The bacterial large ribosomal subunit protein bL21 poses a problem of mixed chemistry. Its strands present a hydrophobic patch of valine, leucine and isoleucine beside a polar stretch carrying lysine, glutamine, arginine and glutamate. A binder, here a nanobody, has to cover the first while accommodating the charges and backbone hydrogen-bonding groups of the second.

The target sequence is: MYAVIESGGKQHRVVEGETLKLEKIDVPTGGSIEFDRVLLIGGDSVKIGTPLVAGGKVTAEVVAHGRHGKIKIVKFNRRKHYRRETGHRQWYTEVKITGITA

The starting nanobody is: QVQLQESGGGLVQPGGSLRLSCAASGSISSIFMMGWYRQTPGNQRELVATILDDGRTVYADSLKGRFTISRENAENTVYLQMNSLKPEDTAIYYCKYLDEKDRTYLEDYWGQGTQVTVSS

Folding the sequences together gives this model.
């Protein structure tokens, strides 16, 4: 059984026990999250949301918070020895899916 | 990146038929779901029909078997055959694709909508 959830304006297909990185969620590490924006529940049967699956819930536990890695951009500059690390860093919240309720 | 082209809408008499089509082009990875939704003024978009990559279909209960969704895999095209049309079927019809970018990330794309009008 899997679900498609919406979190941080993005859609994710998830299964129980899976770990994934999501847009930042303000819940401390070890805390629980309940996703109530469930777009689809699939498996042996399928429920499609219009736009949300009524009574659909996905639970998760926060494993970690972090930032995506820097993208190193090496530029040669007339000022010699100039190395500028330029990166777009976004916070993420890593979660473990603990349950899917239809 | 993904572009959806809808066609087949228009004005039709009650009891008539229309066939909507929606073709996807661009940077498609693996289409998980294709579907049709409709919207009347002042209301939310509602599901009409959807087809998954494994071929399973889901229809809104209100259609009572009048509509059939199908797809042509070679061209990433989804169709909606609408029969026995009624004035209450008048709406803007939107196609939606969910493209699987990786194992857990799905990106949605919507068409511009095509008007279906069933004269009263």
């Amino acid at each position: 059984m899997y679900a498609v959830i919406e979190s941080g304006g993005k859609q994710h297909r998830v299964v129980e026990g899976e770990t994934l990185k999501l847009e930042k969620i303000d819940v401390p590490t070890g805390g629980s999250i309940e996703f109530d924006r469930v777009l689809l529940i699939g498996g042996d049967s399928v429920k499609i949301g219009t736009p949300l699956v009524a009574g659909g819930k996905v639970t998760a536990e926060v494993v970690a918070h972090g930032r995506h890695g820097k993208i190193k951009i090496v530029k040669f500059n007339r000022r010699k020895h100039y190395r500028r690390e330029t990166g777009h860093r976004q916070w993420y919240t890593e979660v473990k899916i603990t349950g899917i309720t239809a | 990146q993904v572009q959806l082209q809808e066609s087949g809408g228009g004005l039709v008499q009650p009891g008539g038929s229309l066939r909507l089509s929606c073709a996807a082009s661009g940077s498609i990875s693996s289409i998980f779901m294709m579907g049709w939704y409709r919207q009347t003024p002042g209301n939310q978009r509602e599901l009409v029909a959807t087809i998954l990559d494994d071929g399973r279909t889901v229809y809104a209960d209100s259609l009572k078997g009048r509509f059939t969704i199908s797809r042509e895999n070679a061209e990433n095209t989804v169709y909606l055959q609408m029969n026995s049309l009624k004035p209450e079927d008048t709406a803007i019809y939107y196609c939606k694709y969910l493209d699987e970018k990786d194992r857990t990330y799905l990106e949605d794309y919507w068409g511009q909508g095509t008007q279906v009008t069933v004269s009263s």

All structures and binding outcomes here are computer predictions, not measurements. Numbering runs sequentially along each chain and follows no antibody scheme.

At the start, the nanobody's CDR2 and framework Leu47 lie against target Val46 and Ile48, while Phe32 of CDR1 meets target Tyr2 and Leu40. CDR3 runs along the polar stretch, pairing its backbone with that of target Gln11 and Arg13.

## Design 1: Val58, Glu100 and Tyr105

This design changes nanobody Val58 to Phe, Glu100 to Gln and Tyr105 to Glu. Val58 rests on target Val46 and Ile48, Glu100 forms a salt bridge with target Arg13, and Tyr105 leans on target Lys10.

Introducing these replacements is predicted to leave binding about the same, and they are not kept. Phe58 covers the same residues as valine, while Gln100 and Glu105 only graze the target. The salt bridge may therefore be worth little, although opposing effects could be cancelling.

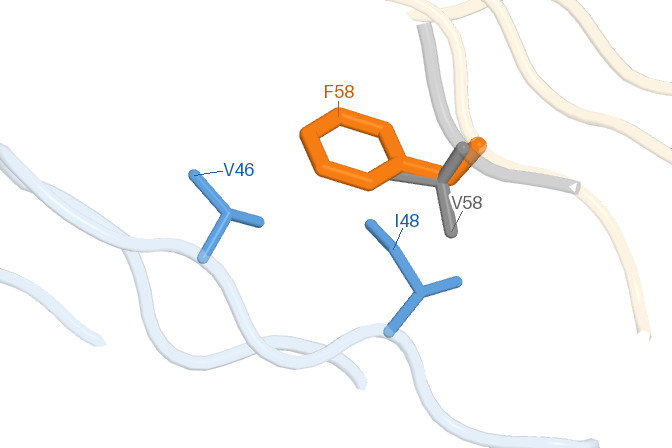
Val58 to Phe beside target Val46 and Ile48, with the old side chain gray, the new one orange and target residues blue. Dashes in these pictures mark polar contacts in a single prediction; a bond that most other predictions lack is treated as absent in the text.

## Design 2: Thr50, Leu52 and Tyr105

The replacements are Thr50 to Tyr and Leu52 to Val in CDR2, with Tyr105 to Trp in CDR3. The original residues touch target Ile48, Val46 and Lys10, respectively.

The predicted annotation for this trio is strongly affinity-reducing, so the starting design stays. No reliable bound structure emerges, leaving no contacts to explain the loss. Crowding by the larger rings and the shorter reach of valine are both possibilities.

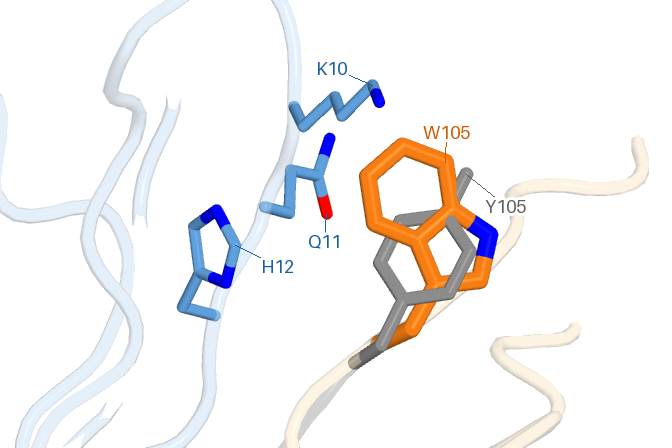
Tyr105 to Trp, with target Lys10, Gln11 and His12.

## Design 3: Phe32, Thr50 and Thr104

Here the nanobody takes Phe32 to Leu, Thr50 to Lys and Thr104 to Arg. Phe32 contacts target Tyr2 and Leu40, Thr50 contacts target Ile48, and Thr104 pairs backbones with target Arg13.

The combination weakens predicted binding and is dropped. Its placement on the target is uncertain. Positive charges near hydrophobic Ile48 and cationic Arg13 of the target could be unwelcome, as could losing an aromatic ring.

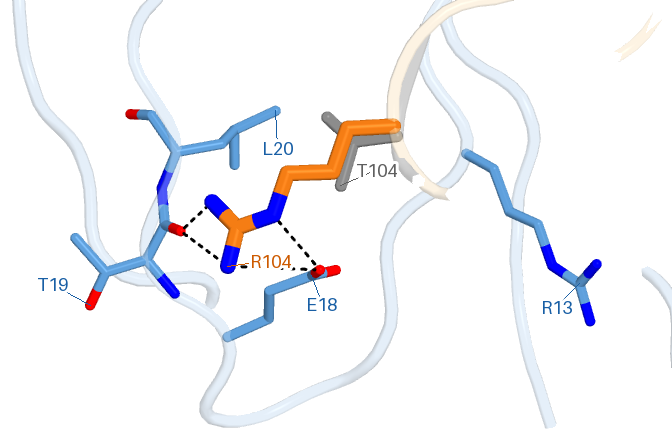
Thr104 to Arg, with target Arg13, Glu18, Thr19 and Leu20.

## Design 4: Val58, Thr104 and Leu106

Next come Val58 to Lys, Thr104 to Lys and Leu106 to Phe. Val58 covers target Val46 and Ile48. Thr104 and Leu106 make the backbone bonds to target Arg13 and Gln11, and Leu106 also nestles against target Val4 and Arg13.

Think of this set as a large downgrade to predicted binding; it is discarded. The complex cannot be modelled with confidence. Lysine is plausibly a poor match for the hydrophobic patch, and phenylalanine may not fit the leucine's space.

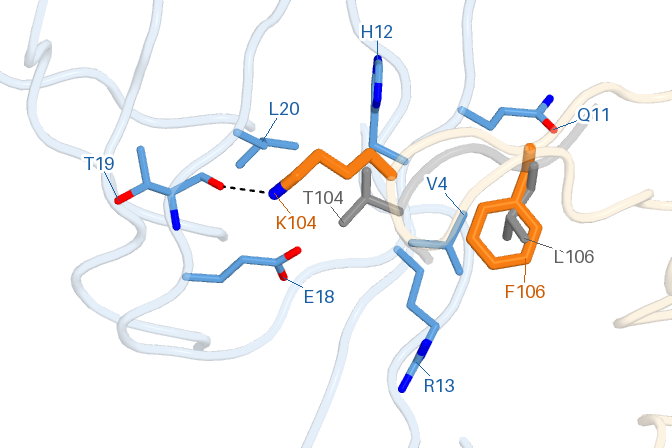
Thr104 to Lys and Leu106 to Phe, with target residues including Val4, Gln11, Arg13 and Glu18.

## Design 5: Arg56

The single replacement Arg56 to Gly removes a CDR2 side chain. The arginine hydrogen-bonds to the backbone of target loop residues Gly43 and Asp44 and lies against target Val46.

The computed call for Arg56 to Gly is worse, so arginine stays. Although the variant has no dependable bound structure, the result suggests that arginine helps anchor CDR2 to this loop. Glycine may also make CDR2 more flexible.

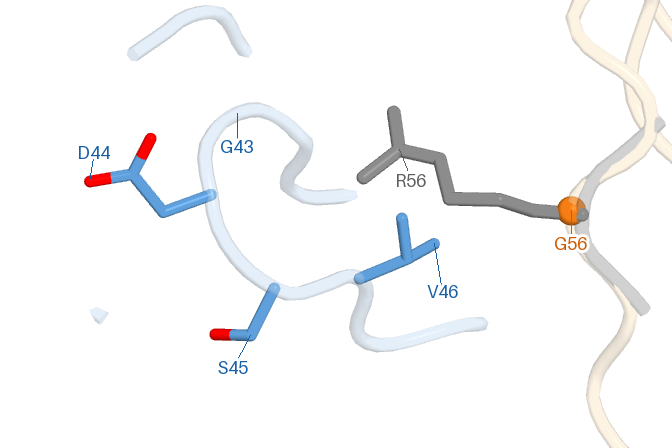
Arg56 to Gly, with target Gly43, Asp44, Ser45 and Val46.

## Design 6: Asp108

This design changes Asp108 to Val in CDR3, where the aspartate only brushes target Gln11.

Against the best design so far, it likely ties on predicted binding and is not adopted. Val108 settles against target Gln11, while nanobody Phe32 gains contact with target Val4 and nanobody Arg103 with target Glu18. These additions bring no clear benefit, a reminder that more contact need not mean a better design.

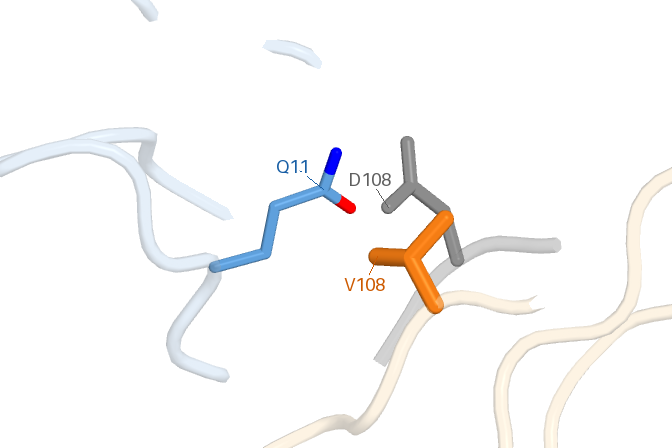
Asp108 to Val, with target Gln11.

## Design 7: Arg56, Thr104 and Tyr105

Arg56 to Gly returns, joined by Thr104 to Ile and Tyr105 to Arg. On the target, the old residues engage the Gly43 loop and Val46, the Arg13 backbone, and Lys10, respectively.

Introducing all three is expected to lower binding sharply, and none is kept. The binding geometry is unresolved. Glycine is already unfavorable alone, and an arginine near target Lys10 may add repulsion.

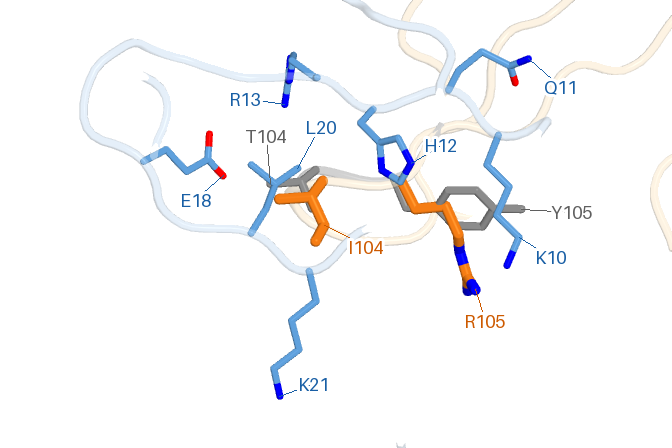
Thr104 to Ile and Tyr105 to Arg, with target residues including Lys10, Arg13, Glu18 and Leu20.

## Design 8: Glu100

The replacement is Glu100 to Phe, at the CDR3 position that forms a salt bridge with target Arg13.

Its predicted annotation is strongly affinity-enhancing, and this becomes the best design so far. Phe100 lies against target Arg13. Elsewhere, nanobody Phe32 reaches target Val4, and nanobody Arg103 hydrogen-bonds to the backbone of target Thr19.

Arginine's flat, charged end can interact favorably with an aromatic face, whereas an exposed salt bridge often repays little more than the cost of displacing water. That may explain the gain, and it fits the unchanged outcome when Gln100 gives up the bridge in design 1.

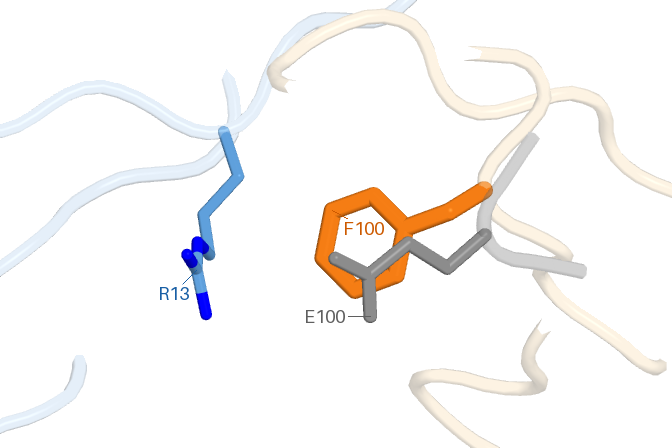
Glu100 to Phe, with target Arg13.

## Design 9: Phe100, Arg103 and Tyr105

With Phe100 now in the parent, this design changes Phe100 to Lys, Arg103 to Lys and Tyr105 to His. Phe100 touches target Arg13, and Tyr105 target Lys10. Arg103 has a salt bridge to target Glu18 and its bond to target Thr19.

The set greatly weakens modelled binding and is dropped. Lys100 puts a positive charge close to target Arg13, while Lys103 and His105 keep only faint contact. Repulsion and lost packing probably both contribute.

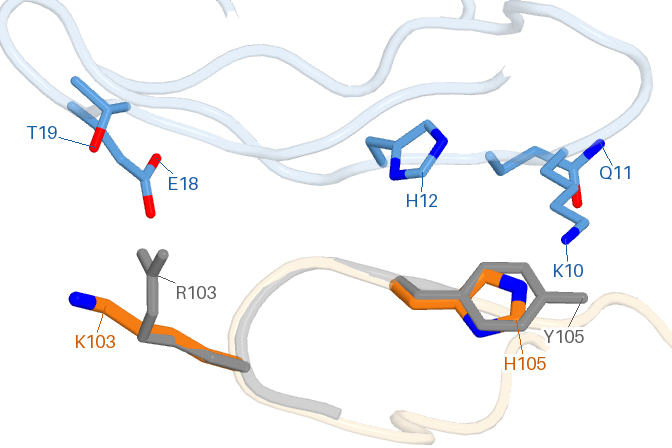
Tyr105 to His and Arg103 to Lys, with target Lys10, Gln11, His12, Glu18 and Thr19.

## Design 10: Thr104

Thr104 to His alters a residue that pairs backbones with target Arg13 and, in the best design so far, also touches target Leu20.

Think of this replacement as an upgrade to predicted binding; it is carried forward with Phe100. His104 preserves both contacts and adds a hydrogen bond to target Glu18, although nanobody Arg103 loses its bond to target Thr19. Histidine seems to suit a spot between an acid and a leucine, offering a donor to one and a ring surface to the other.

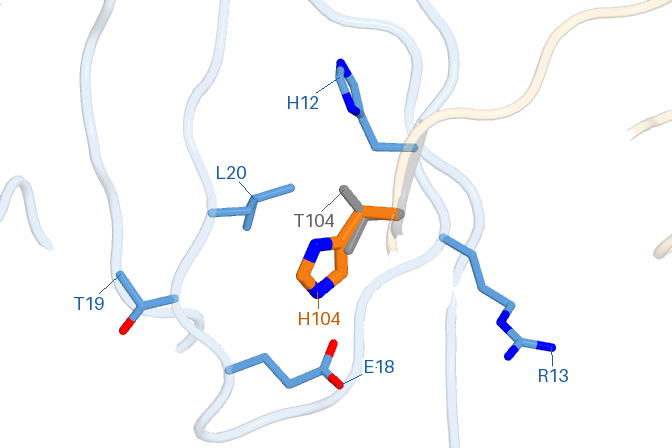
Thr104 to His, with target His12, Arg13, Glu18, Thr19 and Leu20.

## Design 11: Thr57, Phe100 and Asp108

The nanobody now takes Thr57 to Ile, Phe100 to Asp and Asp108 to Val. Thr57 has no consistent partner on the target, Phe100 rests on target Arg13, and Asp108 skims target Gln11.

The computed call is far worse, so the parent stays. Asp100 forms a salt bridge with target Arg13, Val108 contacts target Gln11, and Ile57 remains unengaged. Nanobody Leu47 and Arg56 regain contacts with target Thr50 and Asp44, respectively. Given design 8, losing the ring is the likeliest cause, though it is not isolated here.

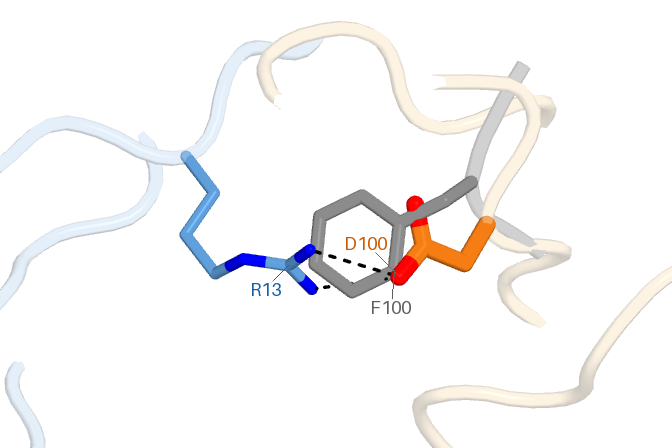
Phe100 to Asp, with target Arg13.

## Design 12: Leu52

Leu52 to Phe enlarges a CDR2 side chain that sits on target Val46.

Against the best design so far, it likely ties on modelled binding, and leucine is retained. Phe52 spans target Leu40, Val46 and Ile48, and nanobody Arg56 and Asp108 gain hydrogen bonds to target Asp44 and Gln11. However, nanobody Phe32 loses touch with target Leu40, and Arg56 with target Val46. The ring appears to take over surface that its neighbors already cover.

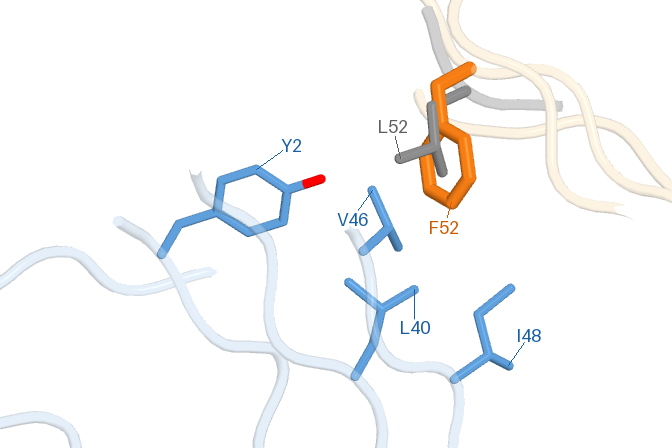
Leu52 to Phe, with target Tyr2, Leu40, Val46 and Ile48.

## Design 13: Arg56

This design changes Arg56 to Tyr. In the current parent, arginine hydrogen-bonds to the backbone of target Gly43 and touches target Val46.

Introducing tyrosine is predicted to lower binding greatly, and it is not kept. Tyr56 contacts target Ser45 and Val46 and bonds to the Val46 backbone, but the Gly43 bond is gone. Together with the glycine result, this suggests that arginine's reach to the loop, or its charge, matters.

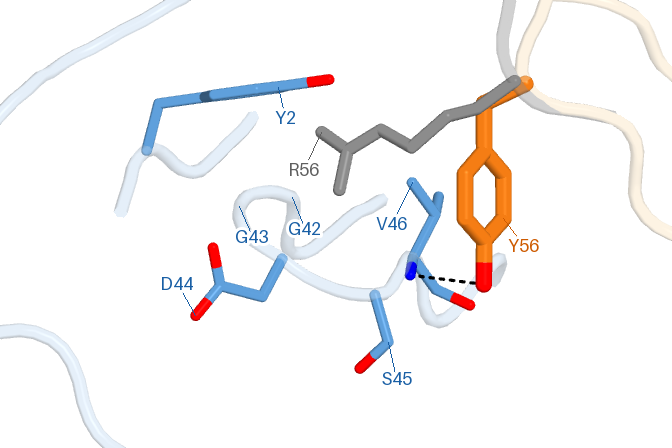
Arg56 to Tyr, with target Tyr2 and Gly42 through Val46.

## Design 14: Leu106

The replacement is Leu106 to His. This leucine sits among target Val4, Gln11 and Arg13 and shares a backbone hydrogen bond with Gln11.

The predicted annotation is strongly affinity-reducing, so leucine stays. With no trustworthy structure, the reason is conjecture: a polar ring may fit poorly against target Val4 and disturb the adjoining backbone pairing.

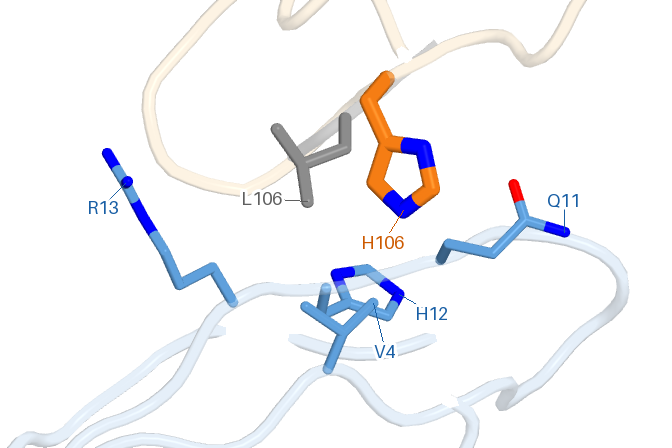
Leu106 to His, with target Val4, Gln11, His12 and Arg13.

## Design 15: Met33, Leu98 and Asp108

Met33 to Leu in CDR1 accompanies Leu98 to Gln and Asp108 to Val in CDR3. Met33 makes glancing contact with target Leu40 and Ile48, as the other two do with target Gln11.

The combination improves predicted binding, and all three replacements are carried forward. Gln98 hydrogen-bonds to target Gln11, Leu33 and Val108 remain marginal, and nanobody Tyr105 gains contact with target His12. Pairing two amides is a plausible source of the gain, but no design tests Gln98 alone.

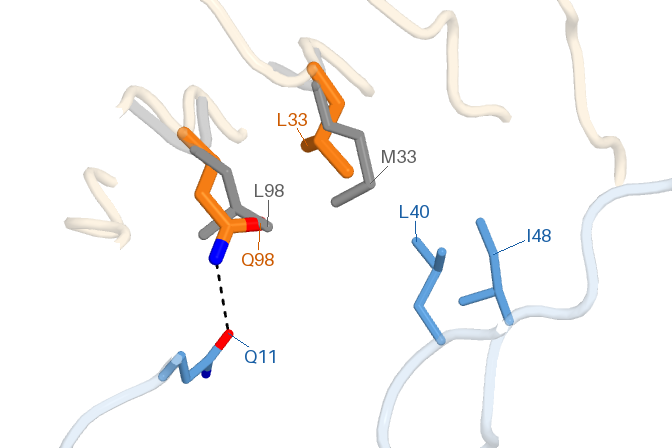
Leu98 to Gln and Met33 to Leu, with target Gln11, Leu40 and Ile48.

## Design 16: Phe32

Phe32 to Gln changes a CDR1 residue that now contacts target Tyr2, Val4, Arg13 and Leu40.

Think of it as a large downgrade to expected binding; phenylalanine is retained. The variant cannot be placed reliably on the target. The ring sits where the hydrophobic patch meets the polar strand, and a smaller, polar amide probably cannot fill that junction.

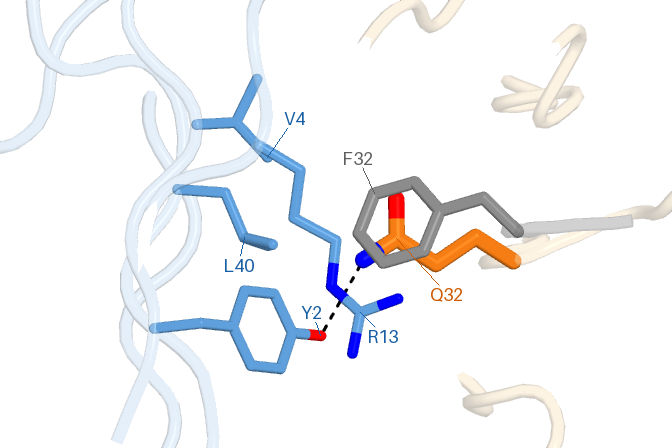
Phe32 to Gln, with target Tyr2, Val4, Arg13 and Leu40.

## Design 17: Arg103

Arg103 to Lys is now tried alone. The arginine forms a salt bridge with target Glu18.

The computed call is no real difference, and arginine stays. Lys103 makes the same bridge, so either positive side chain seems adequate. This hints that the loss in design 9 comes from its other replacements, although the parent differs.

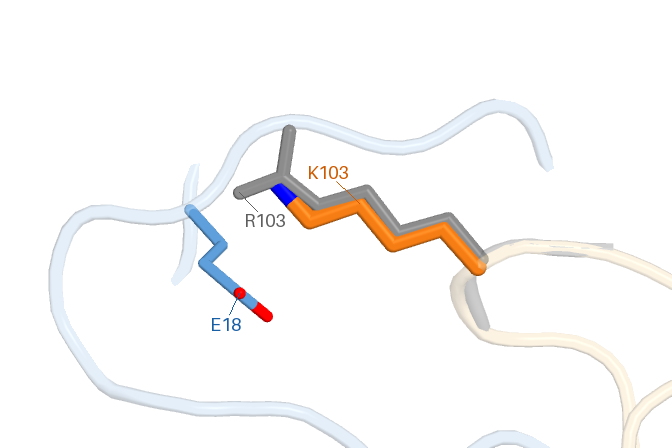
Arg103 to Lys, with target Glu18.

## Design 18: Leu52, Tyr105 and Leu106

This design combines Leu52 to Ile, Tyr105 to Trp and Leu106 to Thr. Leu52 touches target Val46, Tyr105 meets target Lys10 and His12, and Leu106 lies among target Val4, Gln11 and Arg13.

Against the best design so far, it likely loses heavily on predicted binding and is set aside. No dependable contacts are available to explain why. Threonine may be too short and polar at position 106, but the other replacements could share the blame.

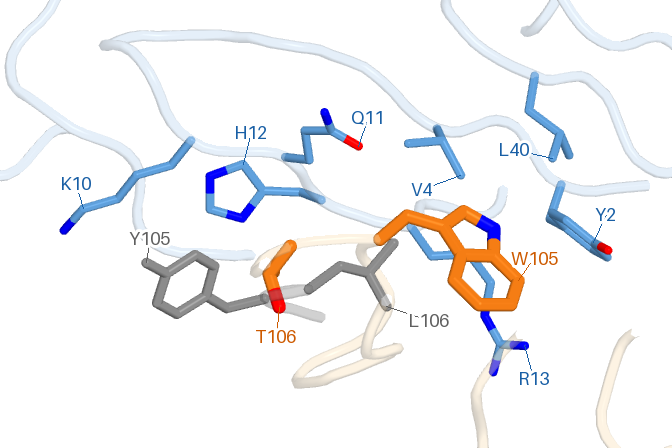
Tyr105 to Trp and Leu106 to Thr, laid onto the earlier design's pose, with target residues including Val4, Lys10, Gln11, His12 and Arg13.

## What the target wants

The best design overall is design 15, predicted to bind far better than the start and with a confidently modelled interface. It carries Met33 to Leu, Leu98 to Gln, Glu100 to Phe, Thr104 to His and Asp108 to Val.

Its sequence is: QVQLQESGGGLVQPGGSLRLSCAASGSISSIFLMGWYRQTPGNQRELVATILDDGRTVYADSLKGRFTISRENAENTVYLQMNSLKPEDTAIYYCKYQDFKDRHYLEVYWGQGTQVTVSS

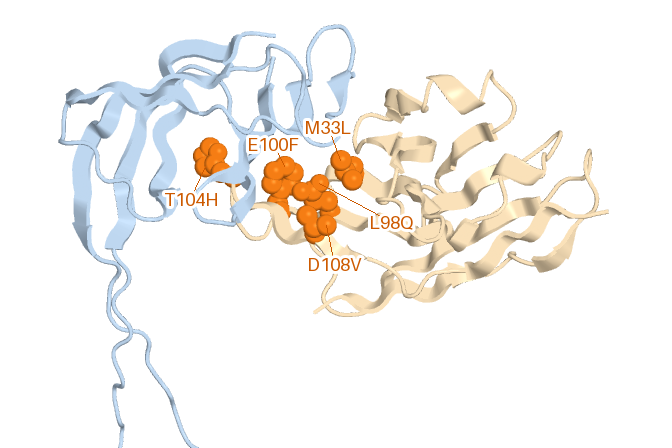
The whole final complex, with the target pale blue, the nanobody pale orange and side chains that differ from the start as orange spheres.

Along the polar stretch, the predictions favor a CDR3 that keeps its backbone paired with target Gln11 and Arg13. They prefer an aromatic ring at nanobody position 100 against target Arg13, and histidine at 104 between target Glu18 and Leu20. Either arginine or lysine serves at 103. Nanobody Gln98 supplies a partner for target Gln11 and Tyr105 covers target Lys10 and His12, though neither position is tested alone.

On the hydrophobic side, the predictions favor keeping nanobody Phe32 and Leu106 around target Val4, with nanobody Arg56 reaching the loop backbone at target Gly43. The nanobody's Leu47, Thr50, Leu52 and Val58 cover target Val46 and Ile48, and the larger rings tried there show no advantage. The changes to avoid are polar side chains at nanobody positions 32 and 106, loss of Arg56, and a charge of either sign at 100, even one that forms a salt bridge.